# Antibody mutations at the interface with a Sporosarcina DUF1033 protein

The site on this DUF1033 family protein, from an unclassified Sporosarcina, mixes exposed hydrophobic side chains with acidic and basic ones across a helix, a strand and a loop. An antibody Fv has to cover the nonpolar surface without burying charges or backbone groups that lack a partner.

Target sequence: MYEVVYMKADFEPWWMFEEWREYSVTSKTFTDSQSMQEHLQQLIEEMLPQFDYYEHRKGCFHAFWSDSEKHYCEGCEGDSQIYHGIIVLFNDRPNLS

Starting Fv: VH: QVQLVQSGGGVVQPGRSLKLSCLASGYTYVVVHSNWVKQRPGRGLEWIGRIFESKDKTHYNQDFKDRFTISRDKSKNTLYLQMNSLRPEDTAVYYCARENYIGIVDWGQGTLVTVSS VL: DIQMTQSPSTLSASVGDRVTITCKASENINGDVSWYQQKPGKAPKLLIYGDDILYTGVPSRFSGSGSGTDFTLTISSLQPDDFATYYCGQYNSFTATFGQGTKVEVK

Structure prediction before any mutation:
């Protein structure tokens, strides 16, 4: 069971902090790798032109951001960088291959 | 099948300029960055810089930033490296390399540039 | 800028040997090291990405490991086709850096 999670948080998706699922905006599940890969490719294609920066890790973590998108954090003494993340999972673990 | 076909090399005198080309064909994946890499004879790989293709935003190794410029023509699917004020130490093979969401996956065949008097 | 330091620079080995090449990053890079093989007169080709993920078509005798700043490429049983120069590399949204290379040559 593959899952492609789109999330929005003030940290990059590859940290996978314990509460990371709370930042999930949407997700979609797939029973086969090909359908998952087609969806992932389409999502990346849609997101690349929307943001100034892109970074990826281990083939399953993706982060998109722009310097202009920040969130005021009262407890953080200022603005926090907002990251739009994609995590690809297989059986609830990062899809590392 | 993806192919990166390079051209534009040759022998030039110091102080002159060259523009290298890298034509992509058989394009089947989302390209994130297009990179240029230098390799002097008998030496290692040295990253020159890249272009973030969706925004045409460039980043450079500081050693090349003032003399080399990366650009592309989207309509021709061609990446360029403009090299100015060439020096003998710029004698090298130059590779273009394409990066998708897992990393740099395809390399051109390399273009030899020789800078000598 | 992140620096990548490979060791050794040159390694002499025989067919069947276990070969280990190391790469040290100047700072924590969150596990996104790639490994490349290059033969004379040819372009590099990708072997390993994401520290330990085998690229399509790469023989299973190649493996990657490491985390943080220290990364390793291992060839479990060296074959004649494996005499080549190997590079580690990292890249992020701004820059990319290669190690200086390790030449694996016949003992």
């Amino acid at each position: 069971m593959y899952e492609v999670v789109y999330m929005k948080a003030d940290f990059e998706p590859w940290w996978m902090f314990e509460e990371w699922r709370e930042y999930s905006v949407t997700s979609k599940t797939f029973t086969d790798s090909q359908s998952m890969q087609e969806h992932l490719q389409q999502l990346i294609e849609e997101m690349l032109p929307q943001f100034d920066y892109y970074e990826h890790r281990k083939g399953c973590f993706h982060a998109f951001w722009s310097d202009s998108e920040k969130h005021y954090c009262e407890g953080c003494e200022g603005d926090s960088q907002i990251y739009h993340g994609i995590i690809v999972l297989f059986n609830d673990r990062p899809n590392l291959s | 099948q993806v192919q990166l076909v390079q051209s534009g090399g040759g022998v030039v005198q110091p102080g002159r300029s060259l523009k290298l080309s890298c034509l992509a064909s058989g394009y089947t994946y989302v390209v994130v960055h297009s990179n240029w890499v230098k390799q002097r004879p008998g030496r290692g790989l040295e990253w020159i810089g890249r272009i973030f293709e969706s925004k045409d935003k460039t980043h450079y190794n500081q050693d090349f930033k003032d003399r080399f410029t990366i650009s592309r023509d989207k309509s021709k699917n061609t990446l360029y490296l403009q090299m100015n004020s060439l020096r003998p130490e710029d004698t090298a093979v130059y590779y273009c390399a394409r990066e998708n969401y897992i990393g740099i996956v395809d390399w051109g065949q390399g273009t030899l540039v020789t800078v000598s008097s | 800028d992140i620096q990548m330091t490979q060791s050794p620079s040159t390694l002499s080995a025989s067919v069947g040997d276990r070969v280990t090449i190391t790469c040290k990053a100047s700072e924590n890079i969150n596990g996104d090291v790639s490994w490349y093989q290059q033969k004379p007169g040819k372009a590099p080709k990708l072997l390993i990405y994401g520290d330990d993920i085998l690229y399509t078509g790469v023989p299973s005798r190649f493996s990657g490991s490491g985390s943080g700043t220290d990364f390793t490429l291992t060839i479990s049983s060296l074959q004649p086709d494996d005499f080549a120069t190997y590079y580690c590399g990292q890249y992020n949204s701004f820059t990319a850096t290669f190690g200086q290379g390790t030449k694996v040559e016949v003992k």

All structures and changes in binding described here come from computation, not experiment. Binder residues carry H: or L: for the heavy or light chain, and unprefixed residues belong to the target. Numbering is sequential along each chain. Each variant is compared with the parent sequence, meaning the best design so far.

## 1. H:V105T/L:Y91K

The mutation set H:V105T/L:Y91K is predicted to roughly match the parent sequence and is not kept. In CDR-L3, L:Tyr91 rests against His56, whereas lysine only grazes Glu55 and His56. A new backbone hydrogen bond from L:Asn30 to Arg57 may offset that loss. Neither residue at H:105, in CDR-H3, makes lasting contact with the target.

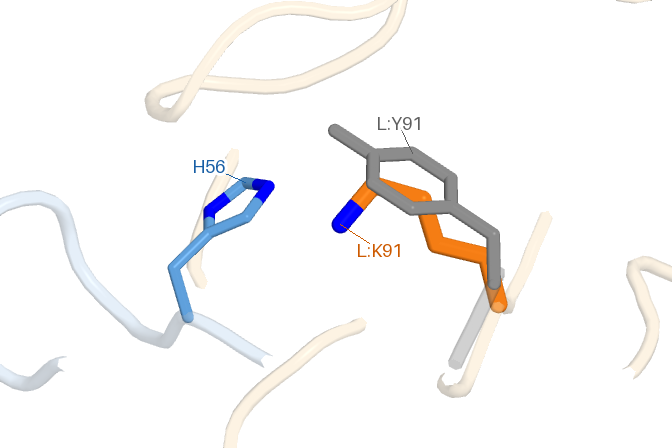
L:Y91K beside His56, with the old side chain gray, the new one orange and the target blue. These views use one predicted model apiece and draw its polar contacts as dashes; a bond that most other predictions lack is treated as absent in the text.

## 2. H:Y101M/L:N92Y

The H:Y101M/L:N92Y variant shows essentially unchanged predicted binding, so the parent sequence stays. In CDR-H3, methionine loses the tyrosine's hydrogen bond to Gln37 but preserves its packing against Leu40, Ile44 and His62 and its backbone bond to His56. L:Tyr92 in CDR-L3 leans on Arg57. New heavy-chain contacts with Tyr53, Glu55 and His56 bring no net advantage.

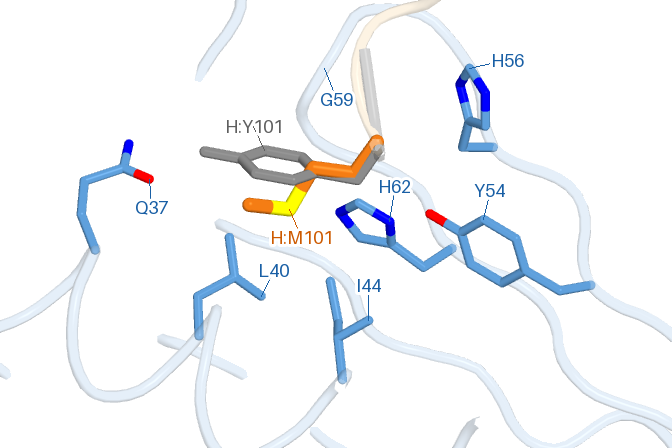
H:Y101M among Gln37, Leu40, Ile44, His56 and His62.

## 3. H:I102V/L:S93T

The H:I102V/L:S93T form is predicted to grip the target more tightly and becomes the parent sequence. Where serine in CDR-L3 makes only glancing contact, threonine packs against Tyr53 and Trp65 and hydrogen-bonds to Glu55. In CDR-H3, H:Val102 merely brushes His56, and H:Tyr101 trades its Gln37 bond for contact with Gln41. Threonine's extra methyl plausibly helps, although neither mutation is tested alone.

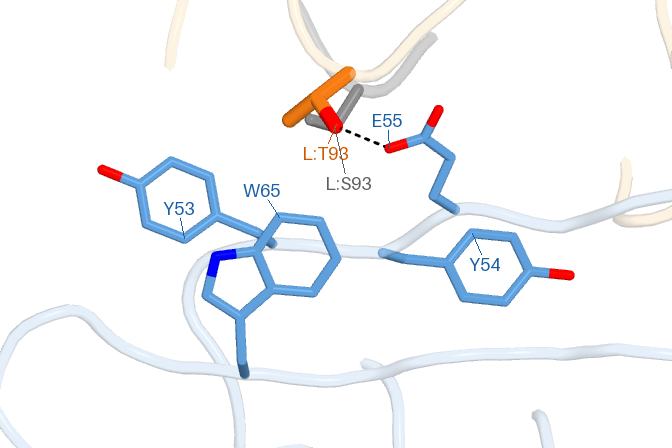
L:S93T with Tyr53, Tyr54, Glu55 and Trp65.

## 4. H:K55R/L:N30D

The set H:K55R/L:N30D is computed to outperform the parent sequence, and both mutations carry forward. In CDR-H2, lysine bonds to the backbone of Pro49. Arginine's broader guanidinium group also reaches the backbones of Gln50 and Phe51 and forms a salt bridge with Asp52. In CDR-L1, aspartate turns loose contact into a salt bridge with Arg57. Either pairing may outweigh the loss of a hydrogen bond between L:Asp32 and His56.

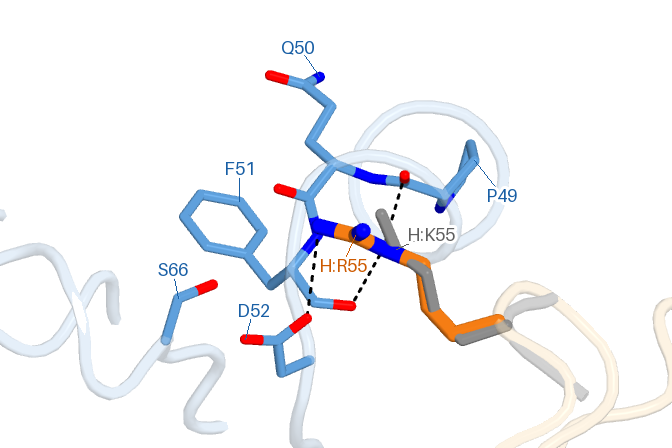
H:K55R beside Pro49, Gln50, Phe51 and Asp52.

## 5. H:Y101W/L:D51E

The H:Y101W/L:D51E variant shows reduced predicted binding and is dropped. In the current parent sequence, H:Tyr101 again bonds to Gln37 and lies against Gln41. Tryptophan gives up both, keeps Ile44 and His62, and packs against His56 and Gly59. Glutamate in CDR-L2 preserves the Lys58 salt bridge. The bulky indole may fit poorly beside the helix, though the longer acid could also carry a cost.

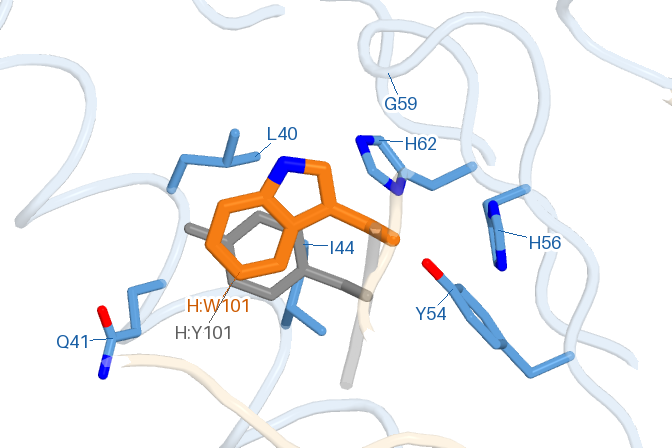
H:Y101W among Gln41, Ile44, His56, Gly59 and His62.

## 6. H:S54V/H:V102Q/L:D52L

The H:S54V/H:V102Q/L:D52L form is expected to grip less tightly and is set aside. Valine in CDR-H2 still meets Leu48 and Pro49 but cannot replace serine's hydrogen bond to the Leu48 backbone. Leucine in CDR-L2 likewise forfeits a bond to Ser97, while H:Gln102 stays marginal. L:Thr93 also loses its Tyr53 packing and Glu55 bond, so the decline may reflect accumulated losses.

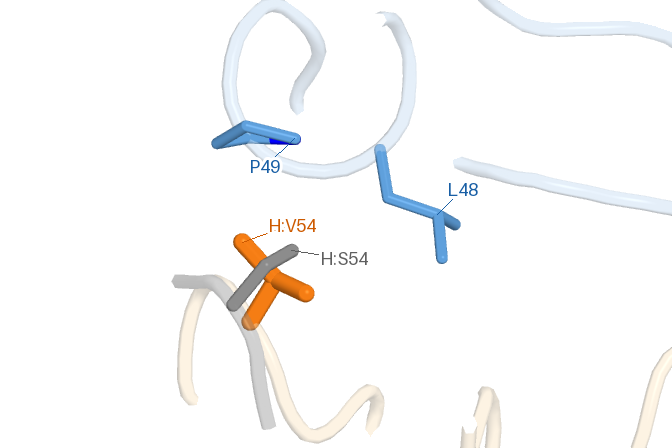
H:S54V next to Leu48 and Pro49.

## 7. H:Y29Q/L:D52Q

The set H:Y29Q/L:D52Q is predicted to stand about level with the parent sequence, which is retained. H:Gln29 in CDR-H1 just reaches Gln41, where tyrosine has no stable contact. L:Gln52 loses the Ser97 hydrogen bond, while L:Ile53 settles against Leu96. That bond therefore looks dispensable and probably does not explain variant 6 by itself.

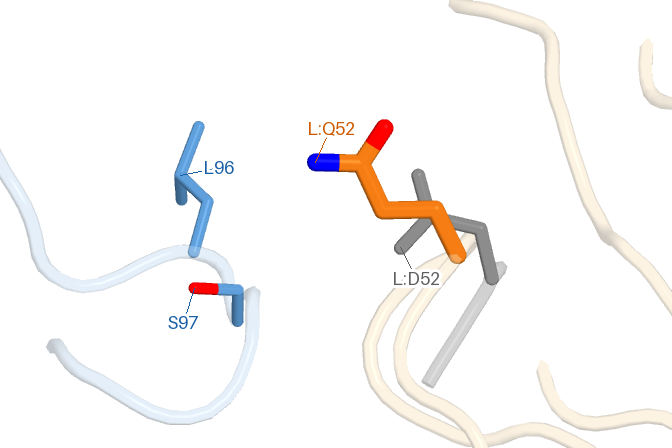
L:D52Q near Leu96 and Ser97.

## 8. H:V30K/L:D30Q

The H:V30K/L:D30Q variant shows greatly reduced predicted binding and is discarded. No reliable complex emerges, so any explanation rests on the old contacts. H:Val30 in CDR-H1 sits against Glu45, and L:Asp30 pairs with Arg57. Glutamine removes that pairing's negative charge, and lysine may suit the helix face poorly despite the nearby acid.

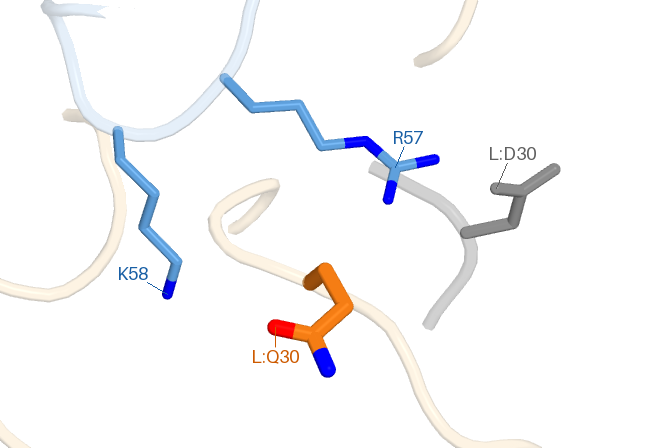
L:D30Q with Arg57 and Lys58, overlaid on the parent sequence's pose.

## 9. H:S54R/L:G50Y

The H:S54R/L:G50Y form is predicted to grip far less tightly and is not kept. Its placement on the target is uncertain. Arginine would bring a charge to the nonpolar Leu48 and Pro49 patch, while tyrosine in CDR-L2 would add a ring where glycine skirts Lys58. Either could disrupt the fit.

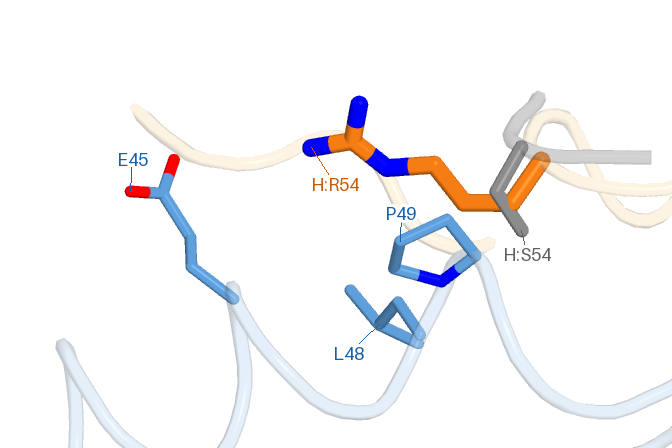
H:S54R with Glu45, Leu48 and Pro49.

## 10. H:V102A/L:F94S

The set H:V102A/L:F94S is computed to fall far below the parent sequence and is dropped, with no dependable bound arrangement. Serine removes the CDR-L3 ring that lies against Tyr53, and alanine trims a residue that only skims His56. Lost aromatic packing seems the likelier cause, but the effects cannot be separated.

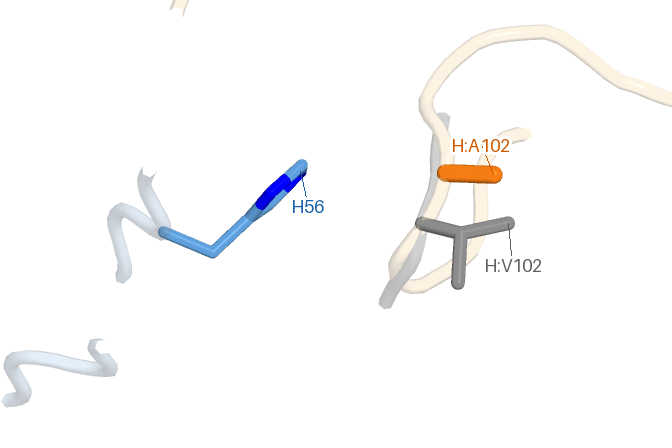
H:V102A beside His56, overlaid on the parent sequence's pose.

## 11. L:D30F/L:G50E

The L:D30F/L:G50E variant shows much weaker predicted binding and is rejected. Its contacts cannot be assigned reliably. Phenylalanine cannot form the Arg57 salt bridge, and glutamate near Lys58 offers no rescue. Together with variants 8 and 9, this suggests a preference for an acid at L:30 and little room at L:50, though neither is isolated.

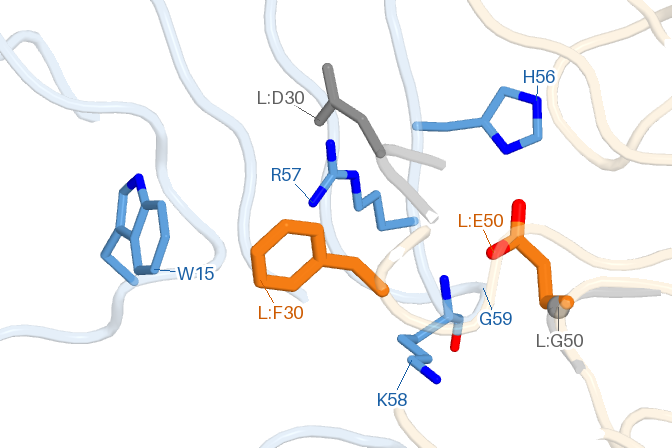
L:D30F/L:G50E near Trp15, Arg57 and Lys58, overlaid on the parent sequence's pose.

## 12. H:Y101N/L:D32W

The H:Y101N/L:D32W form is expected to hold the target far more loosely, leaving the parent sequence in place. The modelled complex is unreliable. Asparagine offers little nonpolar surface for Ile44 and His62. Tryptophan replaces a CDR-L1 aspartate that lies along Arg57 and bonds to the Lys58 backbone. Both changes could be damaging.

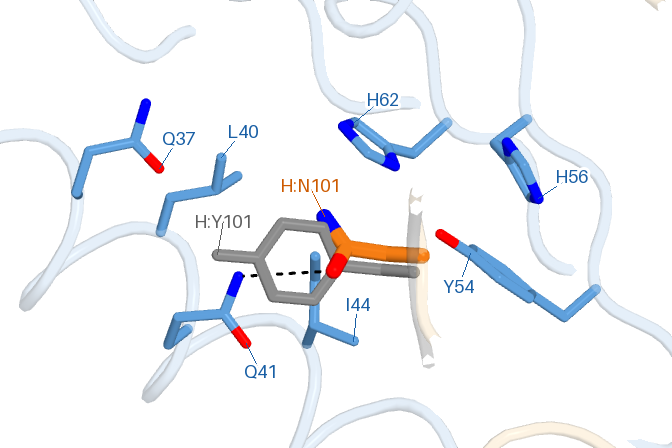
H:Y101N among Gln37, Gln41, Ile44, His56 and His62.

## 13. H:V30I/H:S54Y/H:Y101I

The set H:V30I/H:S54Y/H:Y101I is predicted to outperform the parent sequence by a wide margin and replaces it. H:Ile30 extends valine's Glu45 contact to Gln41 and Ile44. H:Tyr54 covers Leu48 and Pro49 without serine's hydrogen bond, its ring perhaps compensating as valine cannot. H:Ile101 releases Gln37 and Gln41 but retains Ile44, His62 and the backbone bond to His56.

Elsewhere, H:Arg50 pairs with Glu55, H:His59 meets Tyr53 and H:Glu99 bonds to His56. H:Arg55 loses its Phe51 backbone bond, and L:Thr93 its Tyr53 packing and Glu55 bond. The same added contacts appear in variant 2 without benefit, so better hydrophobic coverage of the helix is a more likely explanation, with no single mutation credited.

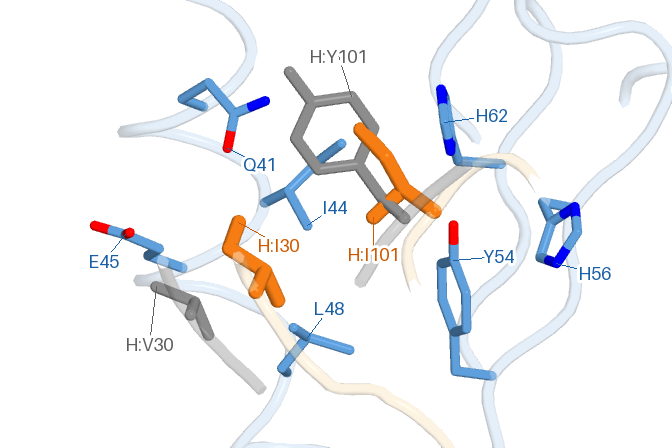
H:Y101I and H:V30I with Gln41, Ile44, Glu45, His56 and His62.

## 14. H:F52Y/H:R55L

The H:F52Y/H:R55L variant shows sharply reduced predicted binding and is not adopted. In CDR-H2, H:Tyr52 gains a hydrogen bond to the Leu48 backbone but loses phenylalanine's packing against Asp52 and Tyr53. Leucine still touches Asp52 but lacks arginine's salt bridge and its bonds to the Pro49 and Gln50 backbones. The recent H:Arg50, H:His59 and H:Glu99 contacts also vanish, and renewed L:Thr93 contacts apparently cannot make up the difference.

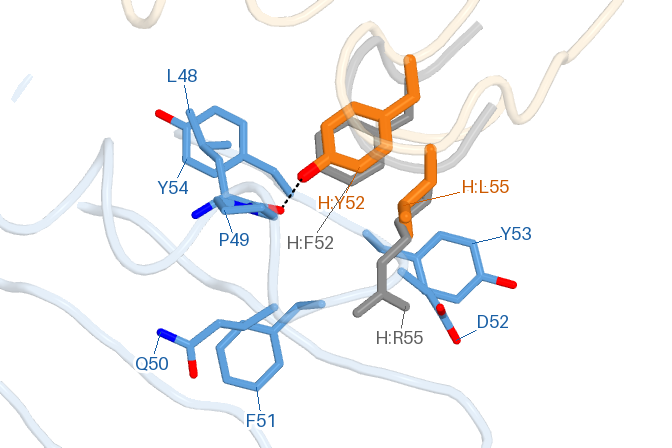
H:F52Y/H:R55L along the target segment from Leu48 to Tyr54.

## 15. H:Y54N/H:V102L

The H:Y54N/H:V102L form is predicted to grip much less tightly and is discarded. Asparagine keeps Leu48 but leaves Pro49, while H:Leu102 only brushes His56 and Gly59. The salt bridge from H:Arg50 to Glu55 disappears, although H:Arg55 and L:Thr93 gain hydrogen bonds. Reduced nonpolar coverage may contribute, but the contacts do not fully explain so large a drop.

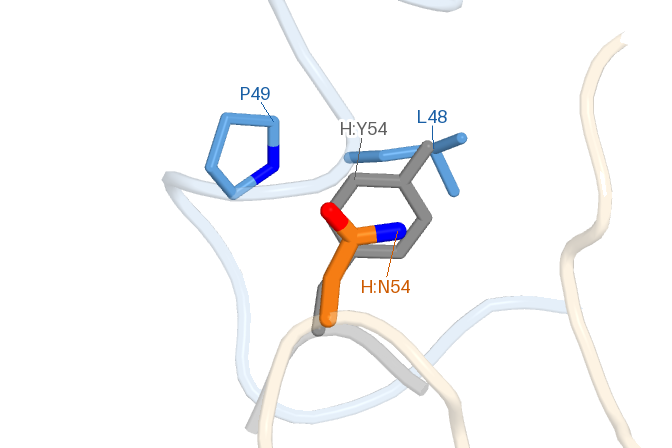
H:Y54N beside Leu48 and Pro49.

## The resulting design and what the target favors

Variant 13 is the best design overall, with a confidently modelled interface and far better predicted binding than the start. It carries H:V30I/H:S54Y/H:K55R/H:Y101I/H:I102V/L:N30D/L:S93T.

Final Fv: VH: QVQLVQSGGGVVQPGRSLKLSCLASGYTYIVVHSNWVKQRPGRGLEWIGRIFEYRDKTHYNQDFKDRFTISRDKSKNTLYLQMNSLRPEDTAVYYCARENIVGIVDWGQGTLVTVSS VL: DIQMTQSPSTLSASVGDRVTITCKASENIDGDVSWYQQKPGKAPKLLIYGDDILYTGVPSRFSGSGSGTDFTLTISSLQPDDFATYYCGQYNTFTATFGQGTKVEVK

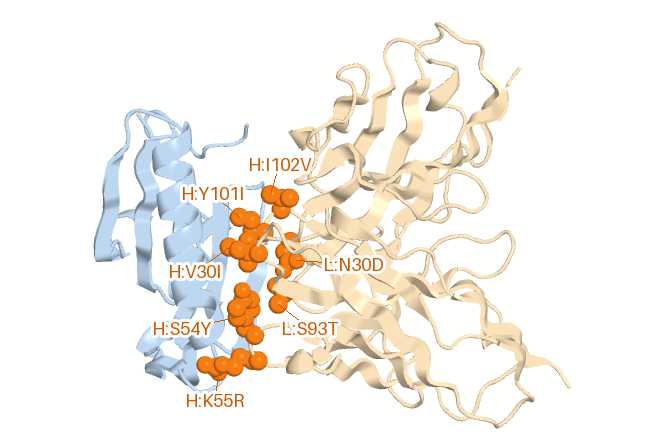
The whole final complex, with the target pale blue, the binder pale orange and side chains that differ from the start as orange spheres.

Along the target's helix, the predictions favor hydrophobic side chains: isoleucines at H:30 and H:101 around Ile44, and tyrosine at H:54 over Leu48 and Pro49. Beside the strand, they favor keeping H:Phe52 and L:Phe94 against Tyr53, threonine at L:93 against Trp65, and the H:101 backbone bond to His56. Complementary charges complete the interface, with arginine at H:55 for Asp52 and the neighboring backbone, H:Arg50 for Glu55, and aspartates at L:30, L:32 and L:51 facing Arg57 and Lys58.

Because the mutations come in groups, each preference remains an inference. The predictions argue against neutralizing H:55 or L:30, putting positive charge at H:30 or H:54, or adding bulk at L:32 or L:50. They also disfavor tryptophan at H:101 and small polar replacements for the packing residues at H:54, H:101 and L:94.